# Mutations in a minibinder against pea BSK2

The target is serine/threonine-protein kinase bsk2 from Pisum sativum.

Target sequence: MLSPLGKGGYNNEEGAENEFSFQEWTQQVQNILNTKKFGDIAFRDKDFKNTIEYYSKSVVMMSVPSATVFARRAFSYLMSEQAELALRDAMQVQVCIPDWPTSFYLQALALSKLRMETDAQDMLNDFAASRSTSIA

Starting binder: MKLKKIRKRFIKKLGEDIGNFEELKEIAKEAIQSDDDDDDPDAVILMLEFIDIVFDFMKKNGNYKKYIRFLLEAVKAFRKKRRKR

Co-folded model of the target and the binder:
Amino acid sequence: MLSPLGKGGYNNEEGAENEFSFQEWTQQVQNILNTKKFGDIAFRDKDFKNTIEYYSKSVVMMSVPSATVFARRAFSYLMSEQAELALRDAMQVQVCIPDWPTSFYLQALALSKLRMETDAQDMLNDFAASRSTSIA
Amino acid sequence: MKLKKIRKRFIKKLGEDIGNFEELKEIAKEAIQSDDDDDDPDAVILMLEFIDIVFDFMKKNGNYKKYIRFLLEAVKAFRKKRRKR
């Protein structure tokens, strides 16, 4: 069961001509997985500089966005005193998962560090009000 | 393909009319509320791209608070659409 369907792709001359590009594609997928894994390890170890570096590579290499990667990179940006980039990533968390409270707290923290306190409070008030409306 | 055209209009308008956020908001809202895509992933991807583009642009222009407020309104409108689903 492990090997049979992989052979079907080699029957065409086009498959032979693309052998290096297939190997490169497979290596790219593995590089994406390893890059995210290294970001996860760096984040666990509170190495926020490397977290940012690995996750930034991961985001560029992947076609599917990850709310967790954005949230962890936003937090790492906050710990690295890069509030604008933290806000960018925190907004992207909300785009990916509209009602995840983490995105609102990260945005408010970033806005506060940017000396946009009124906007930070409005963010938290709007979220609190939307929860009350949903319950009602 | 439609998303590429909307993206190009957004970038052009951002460069031409830095002081008119209502028009930029309308272009972003059009992209968010387009029904011809029907797929949330396409709208999500476009919105993520808009955020990146505006942040890159505001670094060059230095008046970042008005661009951030623009994005806060755009993300709020996007959330409002997603919650009704």

All structures described here, and all gains, losses and neutral effects, are computational estimates rather than measurements.

## Step 1: Ile51→Phe + Phe55→Met + Arg83→Leu

Binder Ile51 and Phe55 lie against target Arg88 and Met91, while binder Arg83 forms a salt bridge with target Asp99 and hydrogen bonds with Ser130 and Ser134. The binder bearing these mutations is predicted to underperform the starting design, which remains the current lead. Phe51 additionally reaches target Val95, but Met55 meets only Glu84, and Leu83 cannot make polar side-chain bonds. Either loss could contribute.

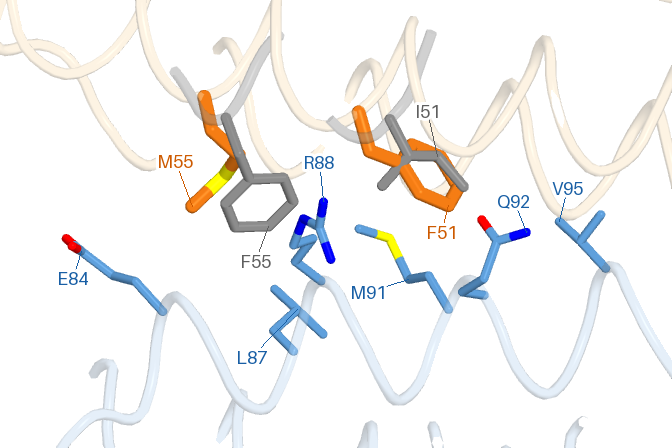
Ile51→Phe + Phe55→Met near target Arg88 and Met91, with old side chains gray, new ones orange and target residues blue. Throughout, dashed lines are the polar contacts of just the one model drawn; only those that persist from model to model count as bonds in the text.

## Step 2: Val44→Leu + Ile51→Gln + Arg83→Thr

Binder Val44 grazes target Val95, Ile51 touches Arg88, Met91 and Gln92, and Arg83 pairs with Asp99. With these mutations, the complex is expected to form much less readily. Leu44 rests on target Val95, but Gln51 retains only Met91 and Thr83 hardly reaches the target. The added nonpolar contact apparently cannot offset the lost packing and charge pairing.

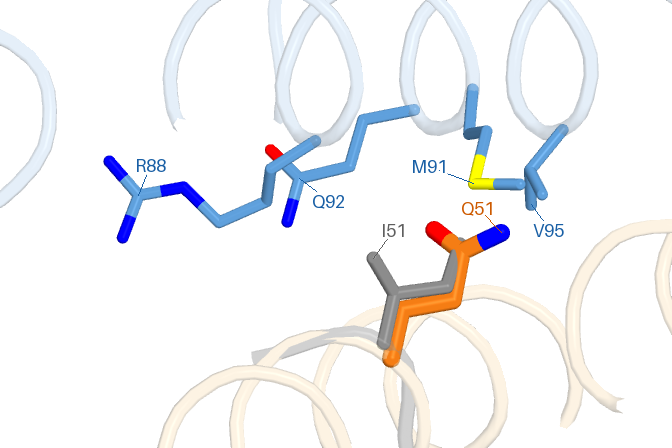
Ile51→Gln beside target Arg88, Met91 and Gln92.

## Step 3: Ile51→Val + Lys65→Phe + Arg79→Asn

Alongside Ile51, this step changes binder Lys65, which touches target Met116, and Arg79, which bonds to target Asp99, Ser130 and the Pro98 backbone. The computed outcome is a large decline. Val51 loses target Arg88, Phe65 keeps Met116, and Asn79 trades its bonds for one to the Gln94 backbone. Shortening both 51 and 79 may be costly, though neither effect is isolated.

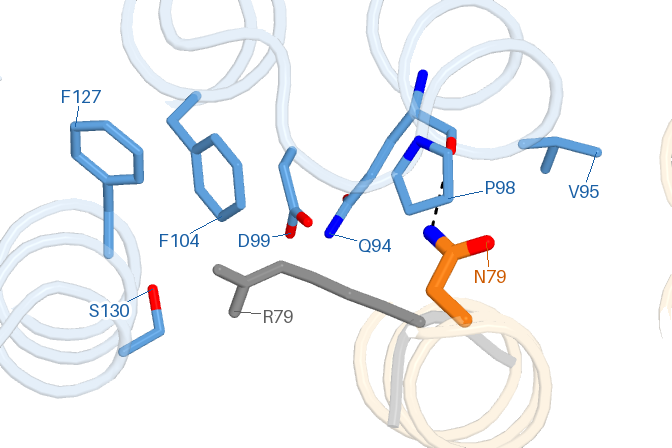
Arg79→Asn near target Gln94, Pro98 and Asp99.

## Step 4: Phe50→Tyr + Arg79→Tyr + Arg83→Lys

Binder Phe50 has no stable target contact, whereas both arginines pair with target Asp99. The combination is predicted to be strongly affinity-reducing. No reliable bound arrangement emerges, so new contacts cannot be assigned. Changing both arginines together plausibly dismantles the polar network around target Asp99.

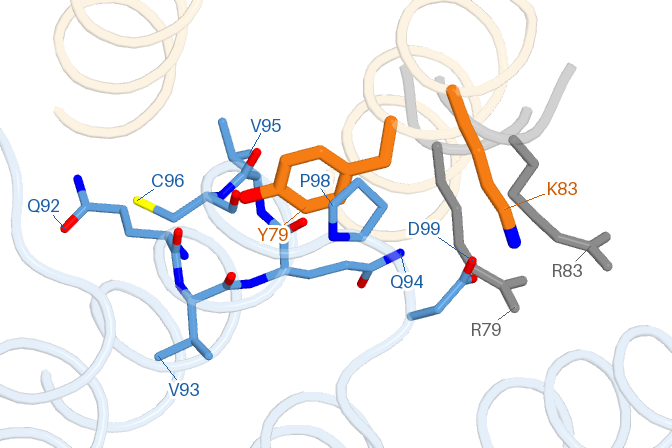
Arg79→Tyr + Arg83→Lys, overlaid on the earlier design's pose, near target Pro98 and Asp99.

## Step 5: Asp39→Asn + Phe78→Leu + Arg82→Gln

Binder Asp39 lies in a loop without lasting target contact. Phe78 touches target Val95, and Arg82 bonds to that residue's backbone and rests on Pro98. Compared with the current lead, the variant is predicted to enhance affinity, and all three mutations are carried forward.

Leu78 and Gln82 preserve the old contacts, as a backbone hydrogen bond needs no charge. Binder Val75 gains a backbone hydrogen bond with target Gln94, and Arg79 reaches Phe127. Smaller side chains may let this helix settle more closely, but no single mutation can be credited.

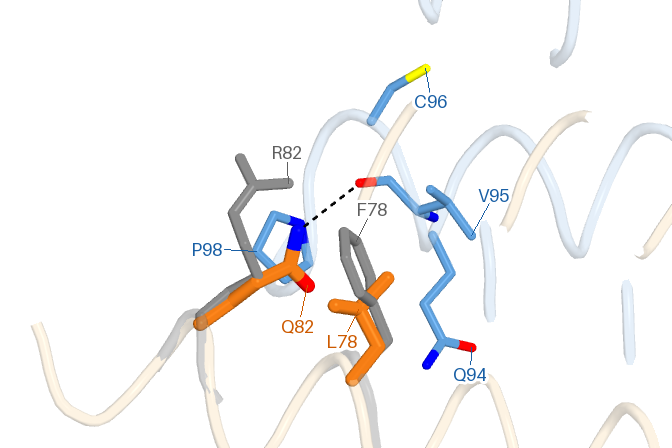
Phe78→Leu + Arg82→Gln beside target Val95 and Pro98.

## Step 6: Asp52→Thr + Lys66→Glu

Binder Asp52 hydrogen-bonds to target Gln92, and Lys66 makes no persistent contact. The binder bearing both mutations underperforms the current lead in the prediction. Thr52 keeps the bond and Phe55 regains target Met91, while Val75 loses its bond to Gln94. These small shifts leave the decline unexplained, though the charge reversal at binder position 66 might act indirectly.

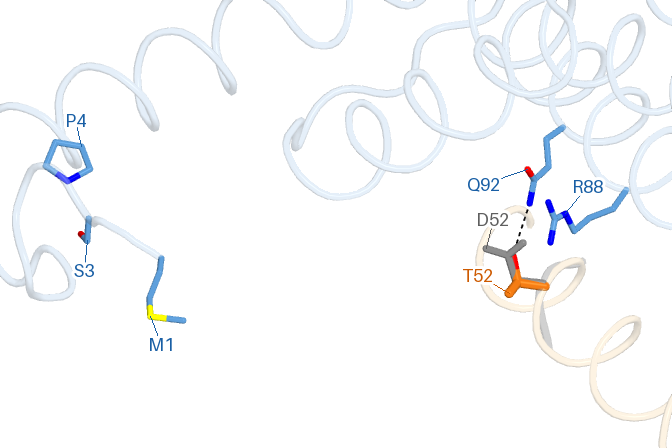
Asp52→Thr near target Arg88 and Gln92.

## Step 7: Leu48→Tyr + Asp56→Lys + Arg83→Lys

Binder Leu48 sits against target Gln92, Val95 and Cys96, Asp56 has no regular partner, and Arg83 pairs with Asp99. After these mutations, the complex is expected to form less readily. Tyr48 exchanges target Val95 and Cys96 for Pro65 and Phe70, and Lys56 remains unengaged. Lys83 loses the salt bridge despite its charge, suggesting that arginine's reach and geometry matter.

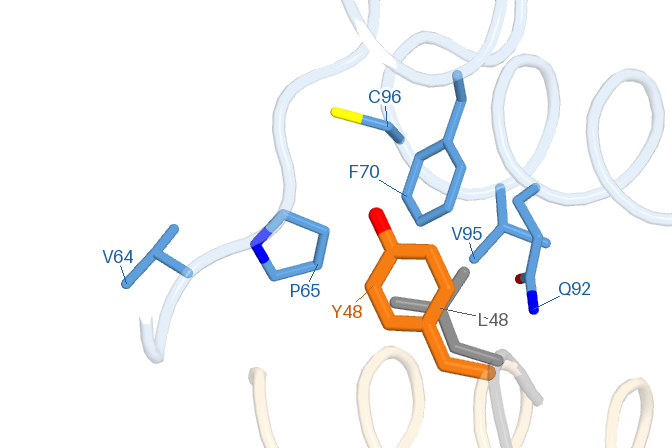
Leu48→Tyr among target Pro65, Phe70, Gln92 and Val95.

## Step 8: Phe55→Tyr + Leu71→Met

Binder Phe55 contacts target Glu84, Leu87 and Arg88, and Leu71 contacts Met91. The modelled result of changing both is a sharp decline in binding. Met71 keeps its partner, but Tyr55 shifts from target Leu87 to Leu85, and the binder's Val75 bond to Gln94 disappears. The added hydroxyl may keep the ring out of its nonpolar seat.

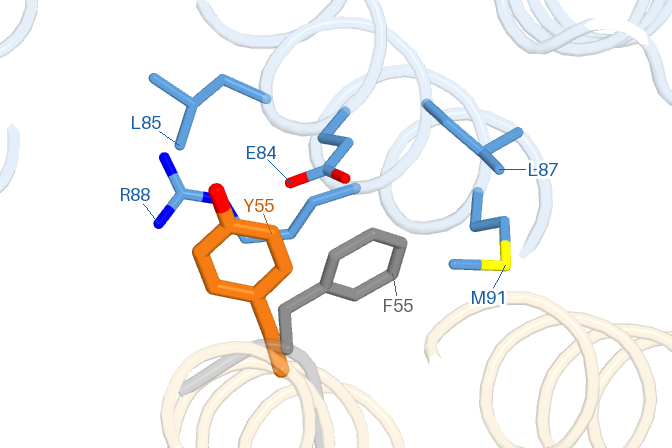
Phe55→Tyr near target Glu84, Leu85, Leu87 and Arg88.

## Step 9: Phe55→Tyr + Arg69→Lys + Arg79→Glu

Binder Phe55 covers target Leu87, while Arg69 and Arg79 form salt bridges with target Asp119 and Asp99, respectively. This set is computed to be strongly affinity-reducing, and its placement on the target is uncertain. Glu79 would bring a negative charge toward target Asp99, probably compounding any cost of Tyr55.

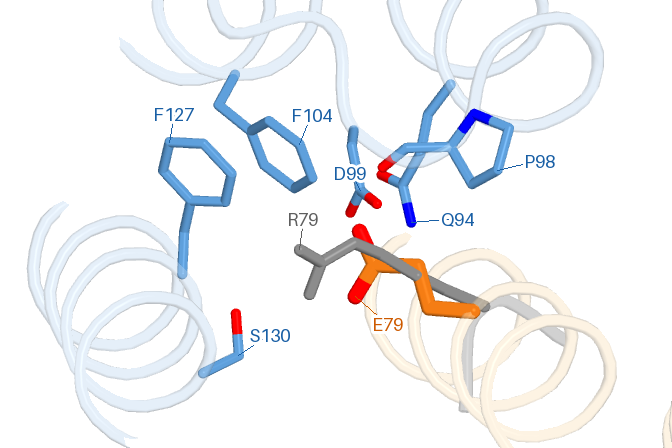
Arg79→Glu, overlaid on the earlier design's pose, near target Asp99 and Ser130.

## Step 10: Leu48→Tyr + Asp56→Glu + Gln82→Arg

Binder Leu48 touches target Gln92, Val95 and Cys96, Asp56 is unengaged, and Gln82 bonds to the Val95 backbone. Relative to the current lead, these mutations are predicted to reduce affinity. Tyr48 retains only target Gln92, Glu56 gains nothing, and Arg82 matches glutamine's contacts. Binder Val75 again loses its bond to target Gln94. Thinner packing or the return to arginine could contribute.

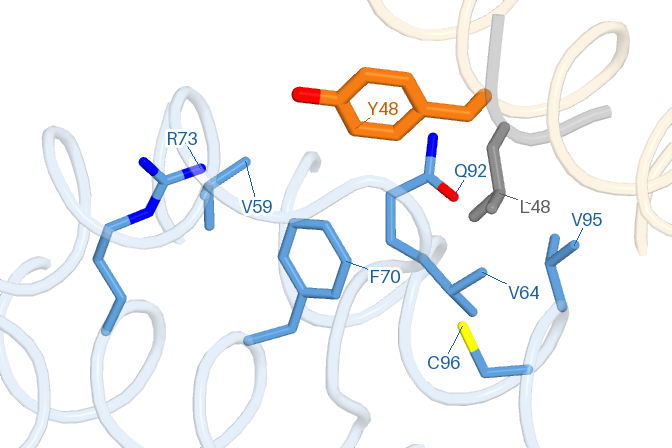
Leu48→Tyr near target Gln92, Val95 and Cys96.

## Step 11: Phe55→Ala + Leu71→Phe + Leu72→Met

Binder Phe55 lies over target Leu87, Leu71 and Leu72 both meet Met91, and Leu72 also reaches Leu111. The binder bearing these mutations is predicted to fall far behind the current lead. No dependable complex is obtained. Removing the ring while reshaping both leucines probably spoils the fit of the hydrophobic core.

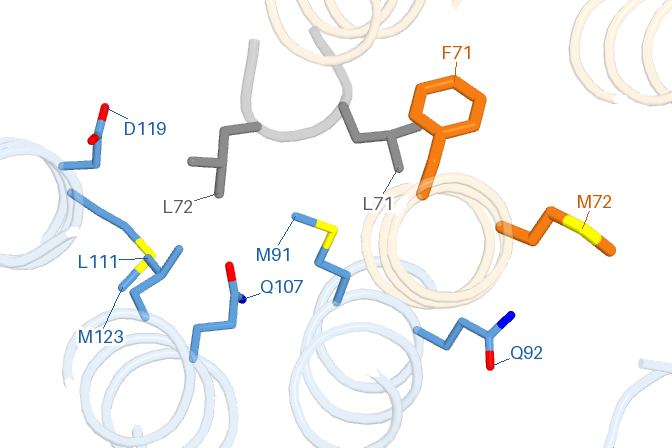
Leu71→Phe + Leu72→Met, overlaid on the earlier design's pose, near target Met91 and Leu111.

## Step 12: Asp52→Thr + Tyr64→His

Binder Asp52 bonds to target Gln92, and loop residue Tyr64 touches target Leu114 and bonds to its backbone. With both mutations, the complex is expected to form more readily, and the variant becomes the current lead.

Thr52 keeps its bond and Phe55 gains target Met91, yet His64 has no lasting contact, and binder Leu48 and Val75 lose backbone hydrogen bonds. The contacts do not readily explain the gain. Since Thr52 also appears in the declining step 6, the accompanying mutation seems to matter.

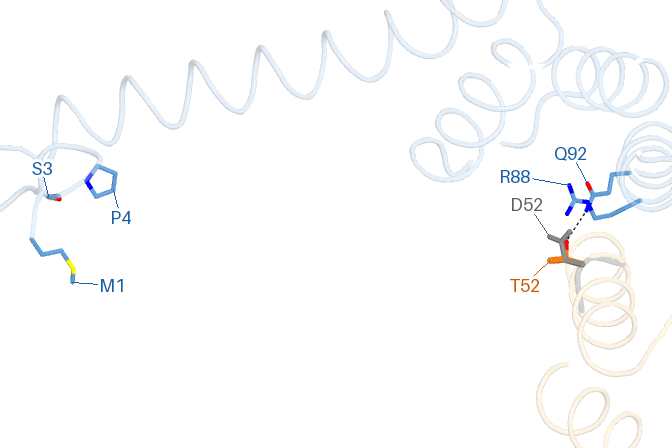
Asp52→Thr beside target Arg88 and Gln92.

## Step 13: Val44→Trp + Ile51→Asp + Leu72→Tyr

Binder Val44 now rests on target Val95, while Ile51 and Leu72 flank Met91. The computed outcome of replacing all three is a large decline, with no trustworthy binding geometry. Asp51 would put charge against a nonpolar surface, and the two aromatic rings may be too bulky.

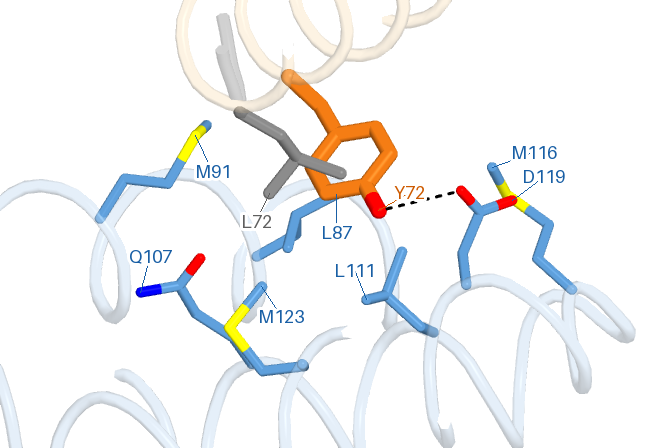
Leu72→Tyr near target Met91, Leu111 and Met123.

## Step 14: Leu48→His + Asn63→Arg + Arg79→Asn

Binder Leu48 touches target Pro65, Gln92, Val95 and Cys96, Asn63 has no stable partner, and Arg79 bonds to Pro98, Asp99 and Ser130. The set is predicted to be roughly affinity-neutral and is not adopted. His48 hydrogen-bonds to target Gln92, Arg63 stays unengaged, and Asn79 merely contacts Gln94 and Pro98. Several binder contacts with target Val95 also disappear.

The new bonds may compensate. In any case, Arg79 appears dispensable in this setting, so Asn79 alone need not explain step 3.

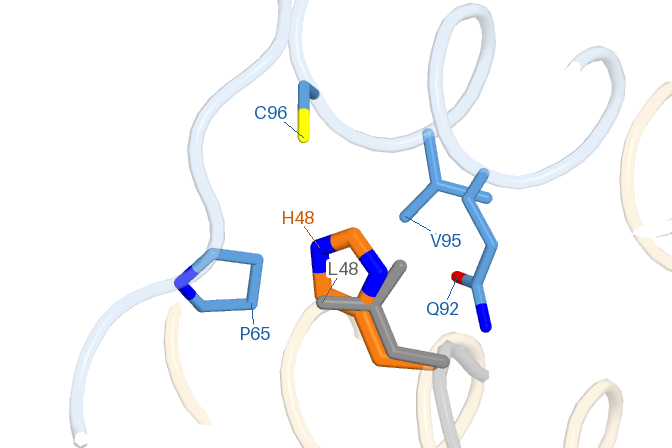
Leu48→His beside target Pro65, Gln92 and Val95.

## Step 15: Ile51→Val + Phe55→Ile + Ile68→Arg

Binder Ile51 and Phe55 cover target Arg88 and Met91, and Ile68 touches Leu87 and Met116. Against the current lead, these mutations are predicted to reduce affinity greatly, and the bound position is unresolved. Shrinking two nonpolar side chains and charging a third would likely leave this patch poorly covered.

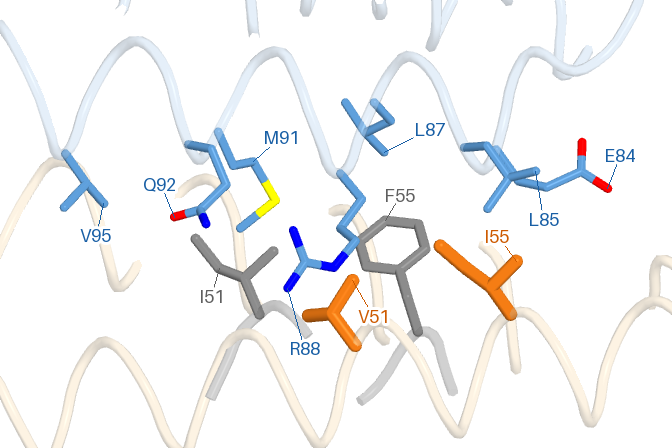
Ile51→Val + Phe55→Ile near target Leu87, Arg88 and Met91.

## Step 16: Val44→Trp + Phe55→Lys + Arg69→Lys

Binder Val44 meets target Val95, Phe55 spans Glu84 to Met91, and Arg69 pairs with Asp119. The binder bearing this combination performs far below the current lead in the prediction, without a credible docked structure. Lys55 would replace aromatic packing with a positive charge near target Arg88, so the conservative Lys69 cannot be judged separately.

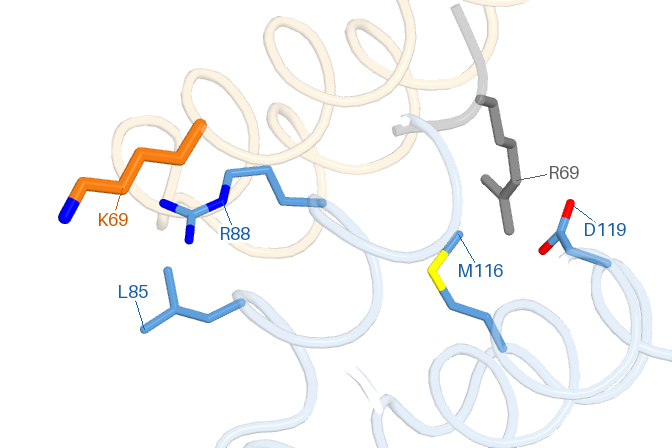
Arg69→Lys, overlaid on the earlier design's pose, near target Met116 and Asp119.

## Step 17: Phe55→Leu + Lys60→Arg + Val75→Arg

Binder Phe55 lies on target Leu87 and its neighbours, Lys60 makes no consistent contact, and Val75 fits against Gln94 and Val95. If the binder undergoes these mutations, the complex is expected to form far less readily. The variant cannot be placed reliably. Arginine may overcrowd the valine's site, while leucine offers less surface than phenylalanine.

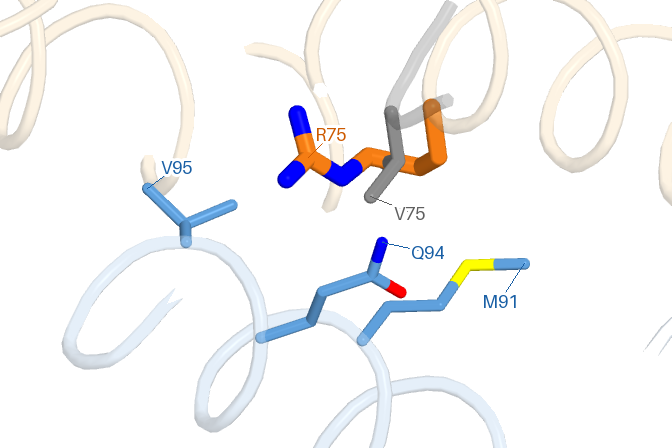
Val75→Arg near target Met91, Gln94 and Val95.

## Step 18: Val44→Ile + Phe55→Leu

Binder Val44 contacts target Val95, and Phe55 contacts Glu84, Leu87, Arg88 and Met91. The modelled outcome of these conservative mutations is a steep decline. Leu55 keeps only target Arg88. Ile44 scarcely meets target Val95, which binder Met47 and Val75 also lose, although Val75 regains its bond to Gln94. Hydrophobicity alone appears insufficient without matching shape.

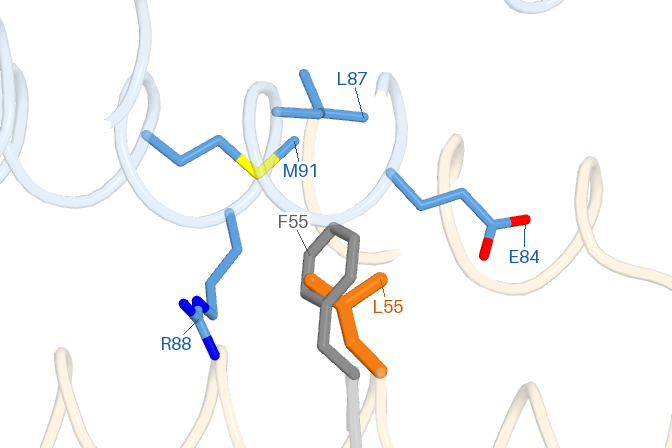
Phe55→Leu beside target Glu84, Leu87, Arg88 and Met91.

## Step 19: Asp40→His + Leu48→Tyr

Binder loop residue Asp40 has no stable target partner, while Leu48 touches target Pro65, Gln92, Val95 and Cys96. The pair is predicted to be about affinity-neutral, and the current lead stands. His40 adds no contact, and Tyr48 meets target Phe70 and Gln92, with a backbone hydrogen bond to the latter. Tyrosine thus seems tolerable here, so the declines in steps 7 and 10 may reflect its companions or the earlier background.

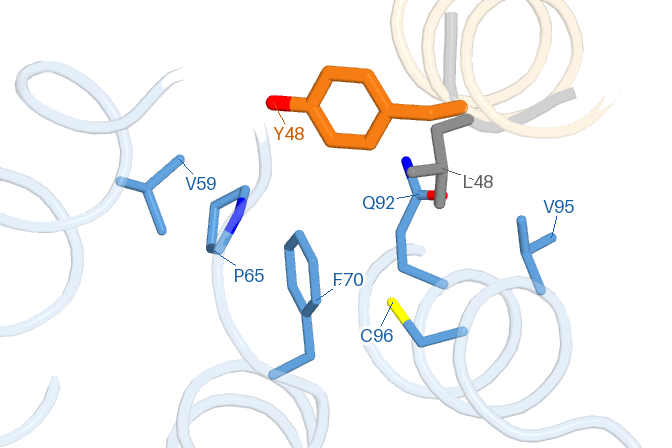
Leu48→Tyr near target Phe70, Gln92 and Val95.

## Asp39→Asn + Asp52→Thr + Tyr64→His + Phe78→Leu + Arg82→Gln

The best design overall combines the mutations of steps 5 and 12. It is predicted to bind far better than the starting design, with a confidently modelled interface.

Final binder: MKLKKIRKRFIKKLGEDIGNFEELKEIAKEAIQSDDDDNDPDAVILMLEFITIVFDFMKKNGNHKKYIRFLLEAVKALRKKQRKR

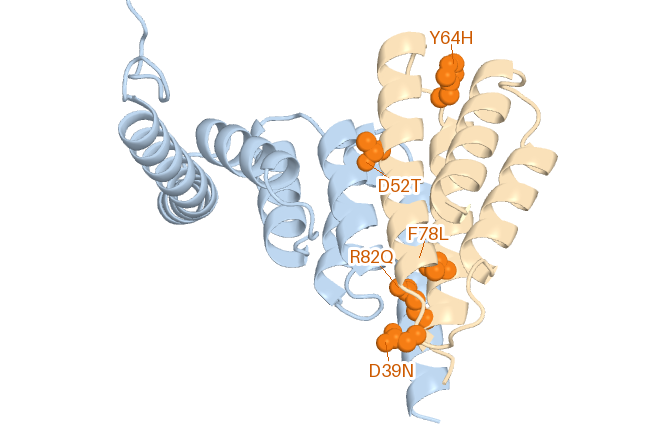
The whole final complex, with the target pale blue, the binder pale orange and side chains that differ from the start as orange spheres.

## What the target wants from a binder

The predictions favor closely fitted nonpolar side chains over target Leu87, Met91, Val95 and Leu111, supplied by the binder's third and fourth helices. Binder Phe55 and Ile51 have the strongest support, since every variant replacing either declines, though always with other mutations present. Val44, Met47, Ile68, Leu71, Leu72, Val75 and Leu78 complete this binder surface.

Around it, the predictions favor positive binder residues facing target aspartates: Arg69 at Asp119, Lys76 at Asp126, and Arg79 and Arg83 at Asp99. Every variant lacking Arg83 declines, whereas Arg79 can give way to asparagine in one setting. Uncharged hydrogen-bonding residues suffice at binder positions 52 and 82, facing target Gln92 and the Val95 backbone, and position 48 can accommodate leucine, histidine or tyrosine.

The computed results argue against shrinking or adding polarity to binder positions 51 and 55, crowding the core with bulky or charged side chains, and placing an acid opposite target Asp99.